# Editing a minibinder against tuliposide A-converting enzyme b2

The target is the amyloplastic tuliposide A-converting enzyme b2 of Tulipa gesneriana.

Target sequence: ALDDEIELDLSPFLIIYKDGRIERLKGTTVIPACPEVATKDVIIDPATGVSVRLYLPNVVDLPSKKLPVLVYFHGGGFVIENTGSPNYHNYLTLLAAKSGLLIVSVNYRLAPEHPIPASFDDCMAGFNWVVSHSAGPAPEPWLARHGDLTQILISGDSAGGTVTHYVLLRADAGVIEGAALVHPYFLGSKRLENQTEEDFEFHEKLWRLSTPDTEGLDDPLINPLAPGAPSLAGLKCKRAVVFVAELDFLVERGRMYYDALVKSGWGGEAELVHQKGVGHVFHLSDYSGDVSVDMMAKMVAFLRGE

Starting binder: SIEELMEEIIQLMEIVEEMRVVIYRMIRAVKKRSKGGDDEFAKRILKILEELFELNRELFQILKEVQAELERQQ

Folding the sequences together gives this model.
Amino acid sequence: ALDDEIELDLSPFLIIYKDGRIERLKGTTVIPACPEVATKDVIIDPATGVSVRLYLPNVVDLPSKKLPVLVYFHGGGFVIENTGSPNYHNYLTLLAAKSGLLIVSVNYRLAPEHPIPASFDDCMAGFNWVVSHSAGPAPEPWLARHGDLTQILISGDSAGGTVTHYVLLRADAGVIEGAALVHPYFLGSKRLENQTEEDFEFHEKLWRLSTPDTEGLDDPLINPLAPGAPSLAGLKCKRAVVFVAELDFLVERGRMYYDALVKSGWGGEAELVHQKGVGHVFHLSDYSGDVSVDMMAKMVAFLRGE
Amino acid sequence: SIEELMEEIIQLMEIVEEMRVVIYRMIRAVKKRSKGGDDEFAKRILKILEELFELNRELFQILKEVQAELERQQ
């Protein structure tokens, strides 16, 4: 029977079987890139297979006009999704069109096959690959011709928000203009009042699956406010926005991150957008609701510096 | 067109993944309700749901093969 074969049940994400098999229940569908509609996949590290997906906005003004660049880190708890996942591909296609930015989404390796920090390393590699086009050879023609690498922003949702924070601490000063953390995946050892025991245990199991060497939920990689975590005053950008959703398990730790950032002595400008009546990453499946339209307007304004 | 077929295949793959999550949730719910093992109705339902789960796996694999073929035609 199926139940007798299960070692770890992390549905709806994945199931780990006693024989070691890993079954993802969702997040494995891939829309292929299509250059004729301005998307393109590029392998940036042949040894690991790590790649990026580039999105050119379908706004054509002049060939010589360069666009700000957004480096994007997708969600999925570090264990599912990819740059070609329909929700991400469709969302980023729309975001590129609405914002006018060139978007570079990082297709990082997933846990548990590649335990953390593999995904973080891959996202740093993707970010650094983009930055490298500003000094010396620029091997990717879309970045060379269309990217304004003096205007780099980064963003990520859920686990990608965790990565966004990670990159902000490690980037060179003056490289990142702004960062948008969308429903960031931050945990901690204390279960908060808005969190059920079942959901808390799910996320602890997911983190420990992803990061077998972790000391737990106060690991600075997943809890940026943990004792011993680097100061938020050290974030390497001029502007930050944190989106939190009222009905999201993660809402309060996103709010706590924003509050701590404001109080840290960080020299940049921070904004919090609290989204009422919606859940975790609702915007990836609903483009037309009032909160989704408002979010897109706020994101576009933020990315464009308006 | 090949492009229209590709869009439809991807939509089907998303639906199949959604179905997979629901089927799995139903299996867990029936097992939880019938813990102790001697409910013949629950055993029959579980057998049907587990067969459906396997058919879902097979369908997804077929759709992946169709997608790969469509990609070769582009």
């Amino acid at each position: 029977a199926l139940d007798d074969e299960i070692e770890l049940d992390l549905s709806p994400f994945l199931i780990i079987y006693k024989d070691g098999r890993i079954e993802r229940l969702k997040g494995t569908t891939v829309i292929p890139a299509c250059p004729e509609v301005a998307t393109k996949d590029v392998i940036i590290d042949p040894a690991t297979g790590v790649s990026v997906r580039l999105y050119l906005p379908n706004v054509v003004d002049l060939p010589s006009k360069k666009l700000p660049v957004l480096v994007y880190f997708h969600g999925g708890g570090f264990v599912i999704e990819n740059t070609g996942s329909p929700n991400y591909h469709n969302y980023l296609t729309l975001l590129a069109a609405k914002s006018g930015l060139l978007i570079v989404s990082v297709n990082y390796r997933l846990a548990p096959e590649h335990p953390i920090p593999a995904s973080f390393d891959d996202c740093m590699a993707g970010f650094n690959w983009v930055v490298s086009h500003s000094a010396g050879p620029a091997p990717e023609p879309w970045l060379a011709r269309h990217g304004d690498l003096t205007q780099i922003l980064i963003s990520g949702d859920s686990a990608g928000g965790t990565v966004t924070h990670y990159v902000l601490l490690r980037a060179d000063a003056g490289v990142i203009e702004g960062a948008a953390l969308v429903h960031p995946y931050f945990l901690g050892s204390k279960r908060l009042e808005n969190q059920t025991e079942e959901d808390f245990e799910f996320h602890e199991k997911l983190w420990r699956l992803s990061t077998p060497d972790t000391e737990g939920l106060d690991d600075p990689l997943i809890n940026p406010l943990a004792p011993g975590a680097p100061s938020l005053a050290g974030l390497k950008c001029k502007r930050a926005v944190v989106f939190v959703a009222e009905l999201d398990f993660l809402v309060e730790r996103g709010r706590m991150y924003y509050d701590a950032l404001v109080k840290s002595g960080w020299g940049g400008e921070a904004e919090l957008v609290h989204q009422k009546g919606v859940g975790h990453v609702f915007h990836l499946s609903d483009y037309s609701g009032d909160v989704s339209v408002d979010m897109m307007a706020k994101m576009v304004a933020f990315l464009r510096g308006e | 067109s090949i492009e229209e077929l590709m869009e439809e295949i991807i939509q089907l793959m998303e639906i199949v993944e959604e179905m997979r999550v629901v089927i799995y949730r139903m299996i867990r719910a029936v097992k939880k309700r019938s813990k102790g093992g001697d409910d013949e109705f629950a055993k029959r339902i579980l057998k049907i749901l587990e067969e459906l789960f396997e058919l879902n796996r097979e369908l997804f694999q077929i759709l992946k093969e169709v997608q790969a073929e469509l990609e070769r035609q582009q």

All structures and binding changes described here are computed predictions, unconfirmed by measurement.

## Ile10Trp and Phe41Lys

The model says that Ile10Trp with Phe41Lys strengthens the interface. On the binder's first helix, Ile10 rests against target Ile31; the larger tryptophan keeps that contact and also reaches target Pro86. Binder Gln67 gains packing against target Pro32. Position 41, on the second helix, has no lasting target contact before or after, so the broad indole ring is the likelier contributor, although the edits are not tested separately. Both are carried forward.

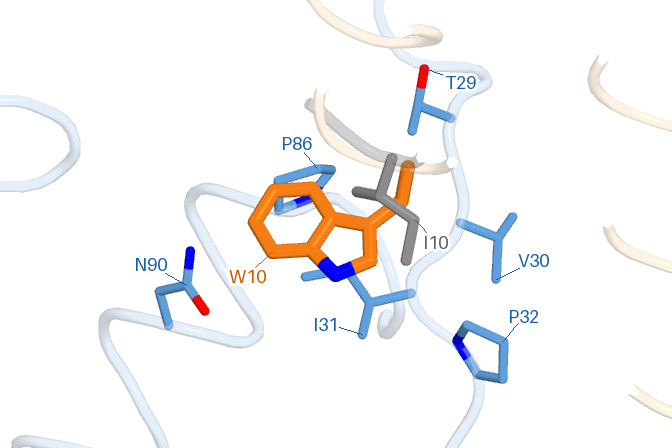
Ile10Trp, with the old side chain gray, the new one orange, and target residues including Ile31 and Pro86 blue. In every panel, a dashed line is a polar contact in that particular model; the text follows the consensus of the predictions, so the two can differ.

## Phe53Glu and Phe60Leu

What Phe53Glu and Phe60Leu produce is far weaker predicted binding than in the best design so far. On the second helix, Phe53 lies against target Leu2, Glu23 and Leu25, while Phe60 grazes target Thr28 and Thr29. The mutant cannot be placed reliably, but a carboxylate would plausibly be unwelcome between two leucines and another acid.

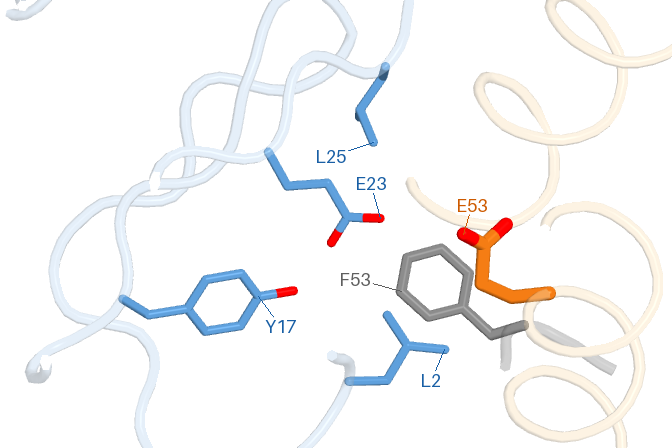
Phe53Glu beside target Leu2, Glu23 and Leu25.

## Phe60Leu and Glu71Gln

The predicted effect of Phe60Leu with Glu71Gln on binding is negative. Leu60 brushes target Thr28 but no longer Thr29, and Gln71, near the binder's C-terminus, stays against target Pro32. Binder Arg20 trades a hydrogen bond to the target's Leu25 backbone for a salt bridge with its Glu23, and binder Glu50 gains packing with target Leu2. These mixed shifts do not clearly explain the loss.

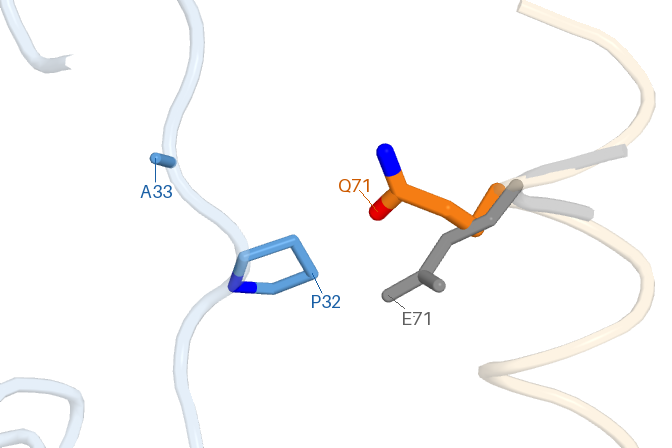
Glu71Gln beside target Pro32 and Ala33.

## Ile27Phe, Lys31Tyr, Gln67Tyr and Glu71Met

Ile27Phe, Lys31Tyr, Gln67Tyr and Glu71Met mark a large predicted regression from the best design so far. At one end of the interface, Ile27 touches target Leu2 and Lys31 pairs with target Asp3. At the other, Gln67 hydrogen-bonds to the target's Val30 backbone and Glu71 meets its Pro32. No dependable complex emerges; added bulk and lost polar contacts could both be responsible.

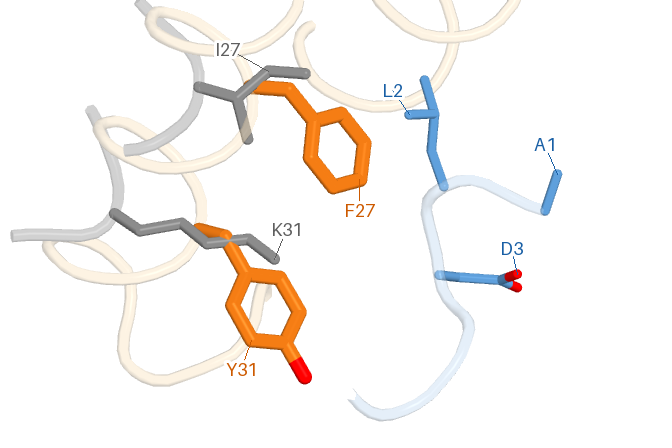
Lys31Tyr and Ile27Phe near target Ala1, Leu2 and Asp3.

## Met13Asn and Phe53Lys

The model says that Met13Asn with Phe53Lys greatly weakens the interface, leaving the binder's position uncertain. Asparagine shortens a first-helix side chain that rests on target Thr29. Lys53 could in principle complement target Glu23, yet mutants with either charge here fare badly. This suggests that covering target Leu2 and Leu25 matters more, though each mutant carries a second edit.

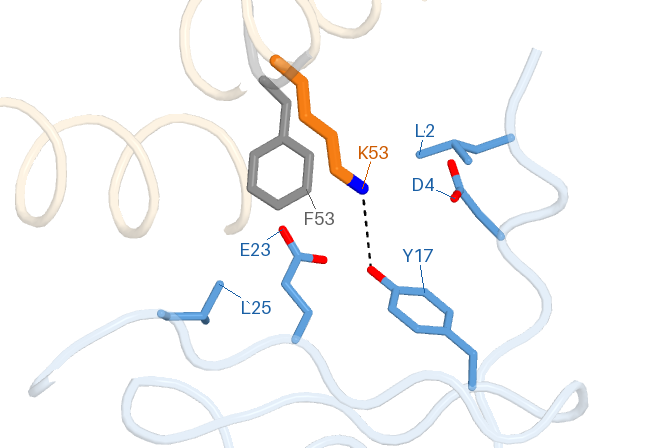
Phe53Lys among target Leu2, Tyr17, Glu23 and Leu25.

## Tyr24Asn and Glu71Gln

What Tyr24Asn and Glu71Gln produce is much weaker computed binding. Tyr24, on the first helix, nestles among target Leu2, Ile6, Asp9, Ser11, Ile15 and Leu25, hydrogen-bonding to Asp9. Asparagine bonds to both Asp9 and Ser11 but retains packing only with Leu25. Gln71 still meets target Pro32.

Binder Glu17 gains a bond to the target's Thr29 backbone, and binder Arg28 gains packing with target Asp9. Extra hydrogen bonds apparently cannot replace a ring that fills this largely hydrophobic pocket.

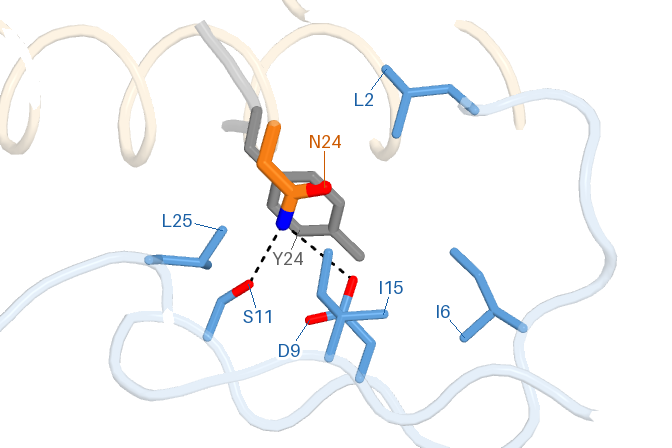
Tyr24Asn among target Leu2, Ile6, Asp9, Ser11, Ile15 and Leu25.

## Tyr24Asn and Lys31Met

The modelled effect of Tyr24Asn with Lys31Met on binding is strongly negative. The ring again leaves the pocket, and neutral methionine cannot keep lysine's salt bridge to target Asp3. The new contacts are uncertain, but a second large loss involving Asn24 supports the importance of filling that space.

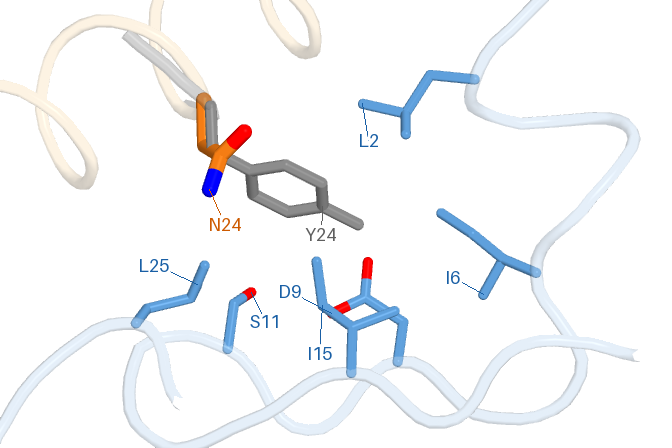
Tyr24Asn, overlaid on the earlier design's pose, near target Ile6, Asp9 and Ile15.

## Val21Arg, Ile27Tyr, Glu50Asp and Phe53Leu

With Val21Arg, Ile27Tyr, Glu50Asp and Phe53Leu, predicted binding falls far below the best design so far. Binder Val21 fits against target Pro12, Leu25 and Lys26, where a long, positive arginine may be hard to accommodate. The other edits all alter side chains near target Leu2. Without a trustworthy bound structure, the cause remains unresolved.

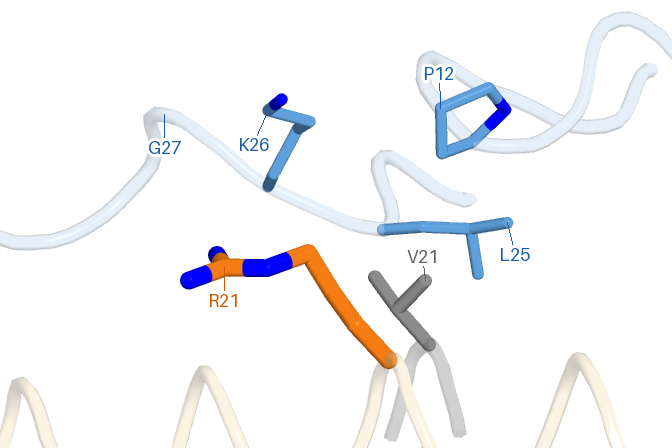
Val21Arg beside target Pro12, Leu25 and Lys26.

## Glu14Lys, Arg20Pro, Val21Leu and Phe53Leu

According to the model, Glu14Lys, Arg20Pro, Val21Leu and Phe53Leu together weaken the interface severely, and no clear binding mode remains. Binder Arg20 ordinarily hydrogen-bonds to the backbone of target Arg24 and Leu25. Proline cannot donate those bonds and tends to disrupt a helix. The charge reversal beside target Pro86 and the two reshaped side chains around target Leu25 may add to the cost.

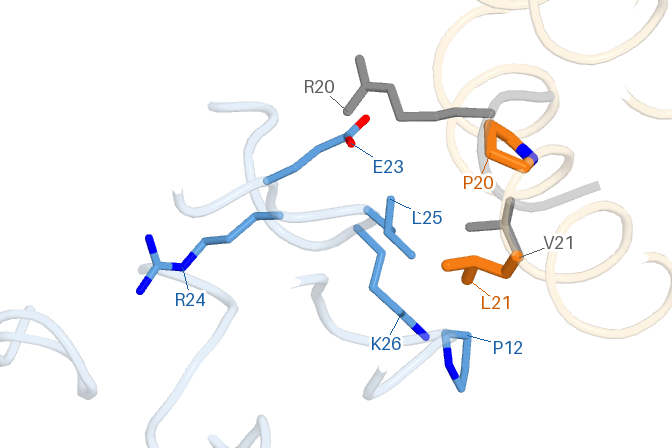
Val21Leu and Arg20Pro near target Pro12, Arg24 and Leu25.

## Glu17Asp and Arg57Tyr

What Glu17Asp and Arg57Tyr produce is far lower predicted affinity. From the first helix, Glu17 hydrogen-bonds to Thr28 and Thr29 in a target loop. From the second, Arg57 bonds to target Tyr17 and forms a salt bridge with target Glu23. The mutant's placement is unsure, but aspartate may be too short to reach the loop, and tyrosine lacks the charge for the bridge.

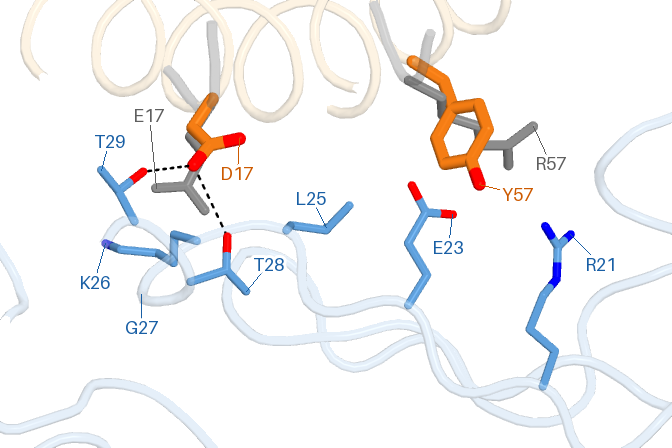
Glu17Asp and Arg57Tyr with target Glu23, Thr28 and Thr29.

## Tyr24Phe and Phe60Trp

The computed effect of Tyr24Phe with Phe60Trp on binding is roughly neutral. Phe24 loses the hydrogen bond to target Asp9 but preserves the ring's packing, suggesting that the hydroxyl is dispensable. Trp60 settles against target Thr28 and Thr29, which phenylalanine only skims. Binder Glu17 adds a bond to the target's Thr29 backbone, and binder Arg28 adds packing with target Ile6 and Asp9. Gains and losses may cancel, and the mutant is not kept.

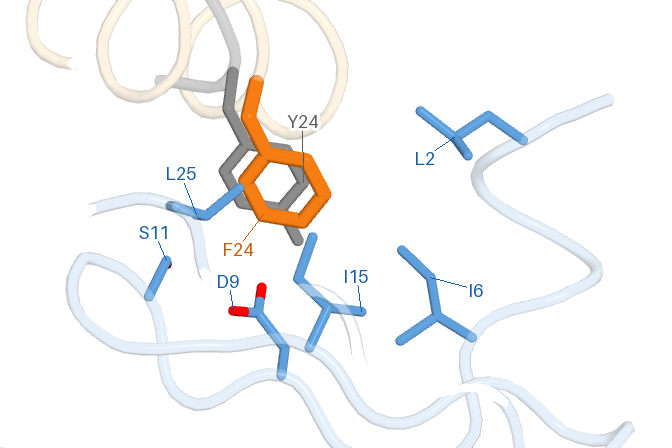
Tyr24Phe among target Leu2, Ile6, Asp9 and Ile15.

## Ser1Gly, Glu14Thr, Tyr24Phe and Phe60Tyr

Ser1Gly, Glu14Thr, Tyr24Phe and Phe60Tyr mark a predicted improvement on the best design so far. Binder position 1 has no stable target contact in either form, and Thr14 only grazes target Thr29 and Pro86, where glutamate leans on the proline. Phe24 again fills its pocket, and the extra contacts of binder Glu17 and Arg28 return.

Tyr60 now hydrogen-bonds to target Thr28 and Thr29, including the latter's backbone. Since the previous mutant also has Phe24, a hydroxyl suited to this polar loop is an attractive explanation, though it is not isolated. All four edits are carried forward.

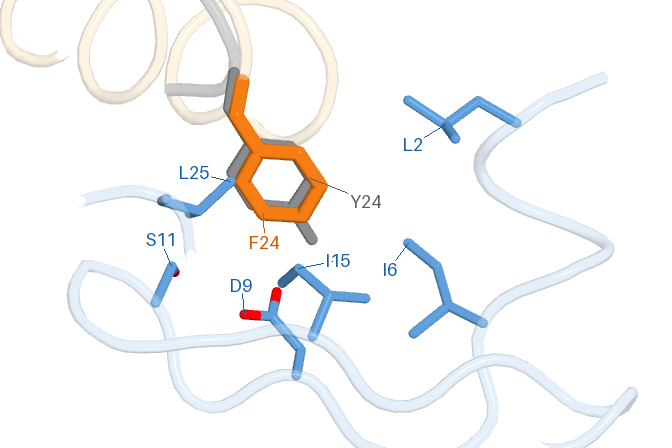
Tyr24Phe with target Asp9, Ser11, Ile15 and Leu25.

## Glu17Arg, Val21Thr, Arg57Leu and Tyr60Glu

The model says that Glu17Arg, Val21Thr, Arg57Leu and Tyr60Glu sharply weaken the interface relative to the new best design. No convincing complex forms. The edits replace both binder residues that hydrogen-bond to target Thr28 and Thr29, remove the charge paired with target Glu23, and put a hydroxyl beside target Pro12 and Leu25. Any of these could contribute.

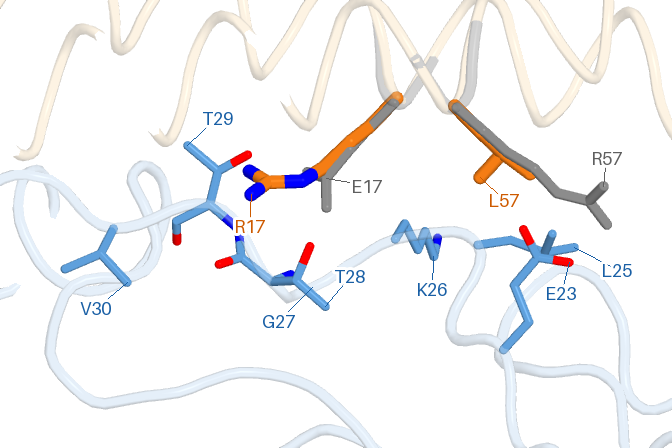
Glu17Arg and Arg57Leu, overlaid on the earlier design's pose, near target Glu23, Thr28 and Thr29.

## Arg20Ile, Phe24Ile, Phe53Leu and Arg57His

What Arg20Ile, Phe24Ile, Phe53Leu and Arg57His produce is much weaker expected binding, with no settled orientation. Both rings covering target Leu2 and Leu25 become smaller aliphatic groups, so hydrophobicity alone may be insufficient. However, losing the arginines that reach the target's backbone and its Glu23 could equally explain the result.

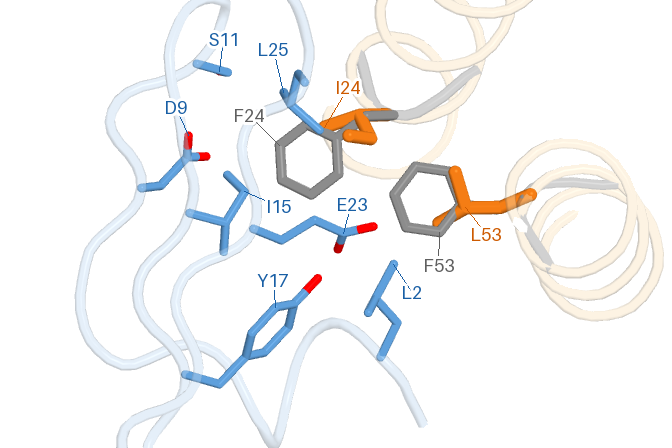
Phe24Ile and Phe53Leu, overlaid on the earlier design's pose, near target Leu2, Ile15 and Leu25.

## Glu17Asn, Phe24His, Arg25Glu and Arg28Phe

The predicted effect of Glu17Asn, Phe24His, Arg25Glu and Arg28Phe on binding is strongly negative. Binder Arg25 has no persistent partner on the target, but Arg28 forms salt bridges with target Asp3 and Asp9 that phenylalanine cannot make. Asn17 shortens the reach to the threonine loop, and His24 brings polarity into the pocket. These are possible causes only, since the bound geometry is uncertain.

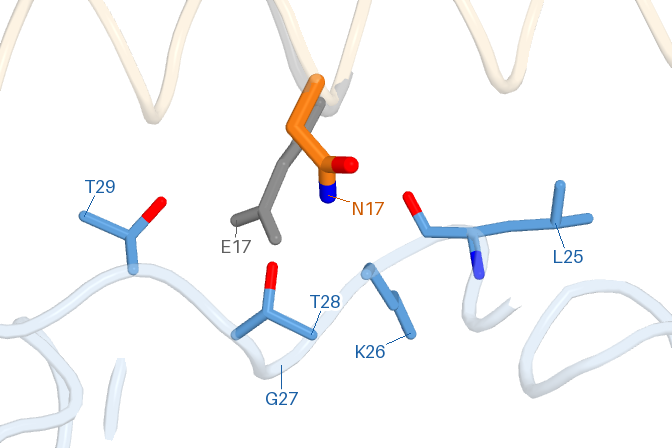
Glu17Asn, overlaid on the earlier design's pose, beside target Gly27, Thr28 and Thr29.

## Glu17Ser and Glu71Phe

Glu17Ser with Glu71Phe is a large computed step back from the best design so far. Binder Glu17 lies along target Lys26 and bonds to the backbone from Gly27 to Thr29, a network probably beyond serine's reach. Phe71 might suit target Pro32, but the mutant yields no reliable arrangement in which to check.

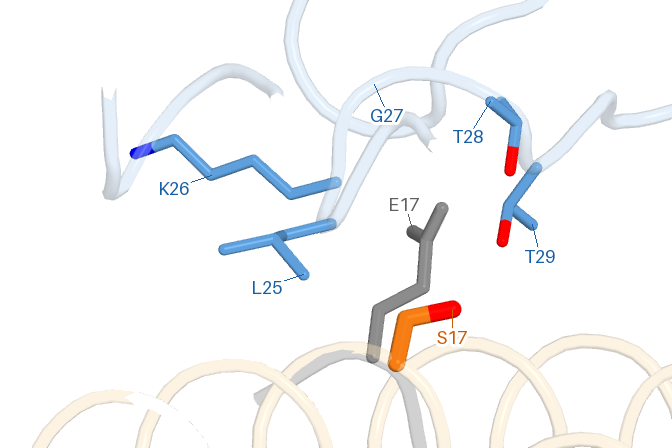
Glu17Ser, overlaid on the earlier design's pose, beside target Lys26 through Thr29.

## Glu17Asp, Arg20Gln, Phe24Leu and Lys31Met

The model says that Glu17Asp, Arg20Gln, Phe24Leu and Lys31Met greatly weaken the interface. Two side chains that bond to the target's backbone become shorter, the pocket loses its ring, and a positive charge disappears beside target Asp3. The new contacts cannot be assigned, but the result suggests that even fairly conservative edits can sacrifice necessary length and shape.

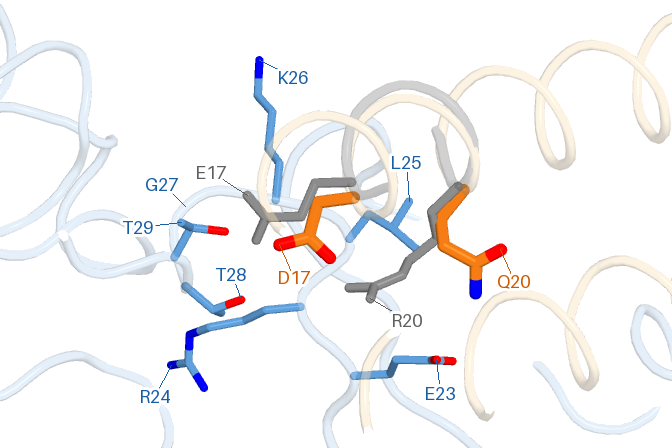
Glu17Asp and Arg20Gln, overlaid on the earlier design's pose, along target Glu23 through Thr29.

## The final design and what the target favors

The best design overall carries Ser1Gly, Ile10Trp, Glu14Thr, Tyr24Phe, Phe41Lys and Phe60Tyr. It is predicted to bind far better than the starting binder, and its interface is modelled with confidence.

Final binder: GIEELMEEIWQLMTIVEEMRVVIFRMIRAVKKRSKGGDDEKAKRILKILEELFELNRELYQILKEVQAELERQQ

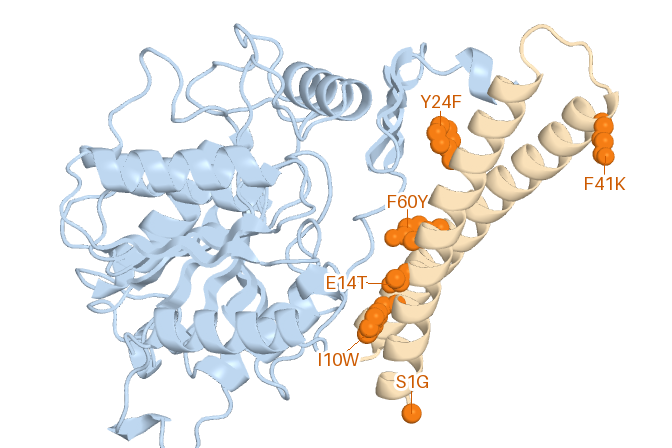
The final complex, with the target pale blue, the binder pale orange, and side chains that differ from the start as orange spheres.

The predictions favor aromatic rings at binder positions 24 and 53, covering target Leu2 and Leu25, with compact Val21 and Ile27 alongside. At position 24, either phenylalanine or tyrosine serves. Farther along, they favor Trp10 against target Ile31 and Pro86.

Around this packing, they favor polar side chains with enough reach: Glu17 and Tyr60 for the target's threonine loop, Arg20 and Gln67 for its backbone, and Arg28, Lys31 and Arg57 for its acidic residues.

They disfavor mutants that put a charge or a smaller side chain at 53, shrink 24, shorten or reverse the charge of 17, enlarge 21 or 27, or replace the interface arginines. Because every mutant combines edits, each preference for a single position remains an inference.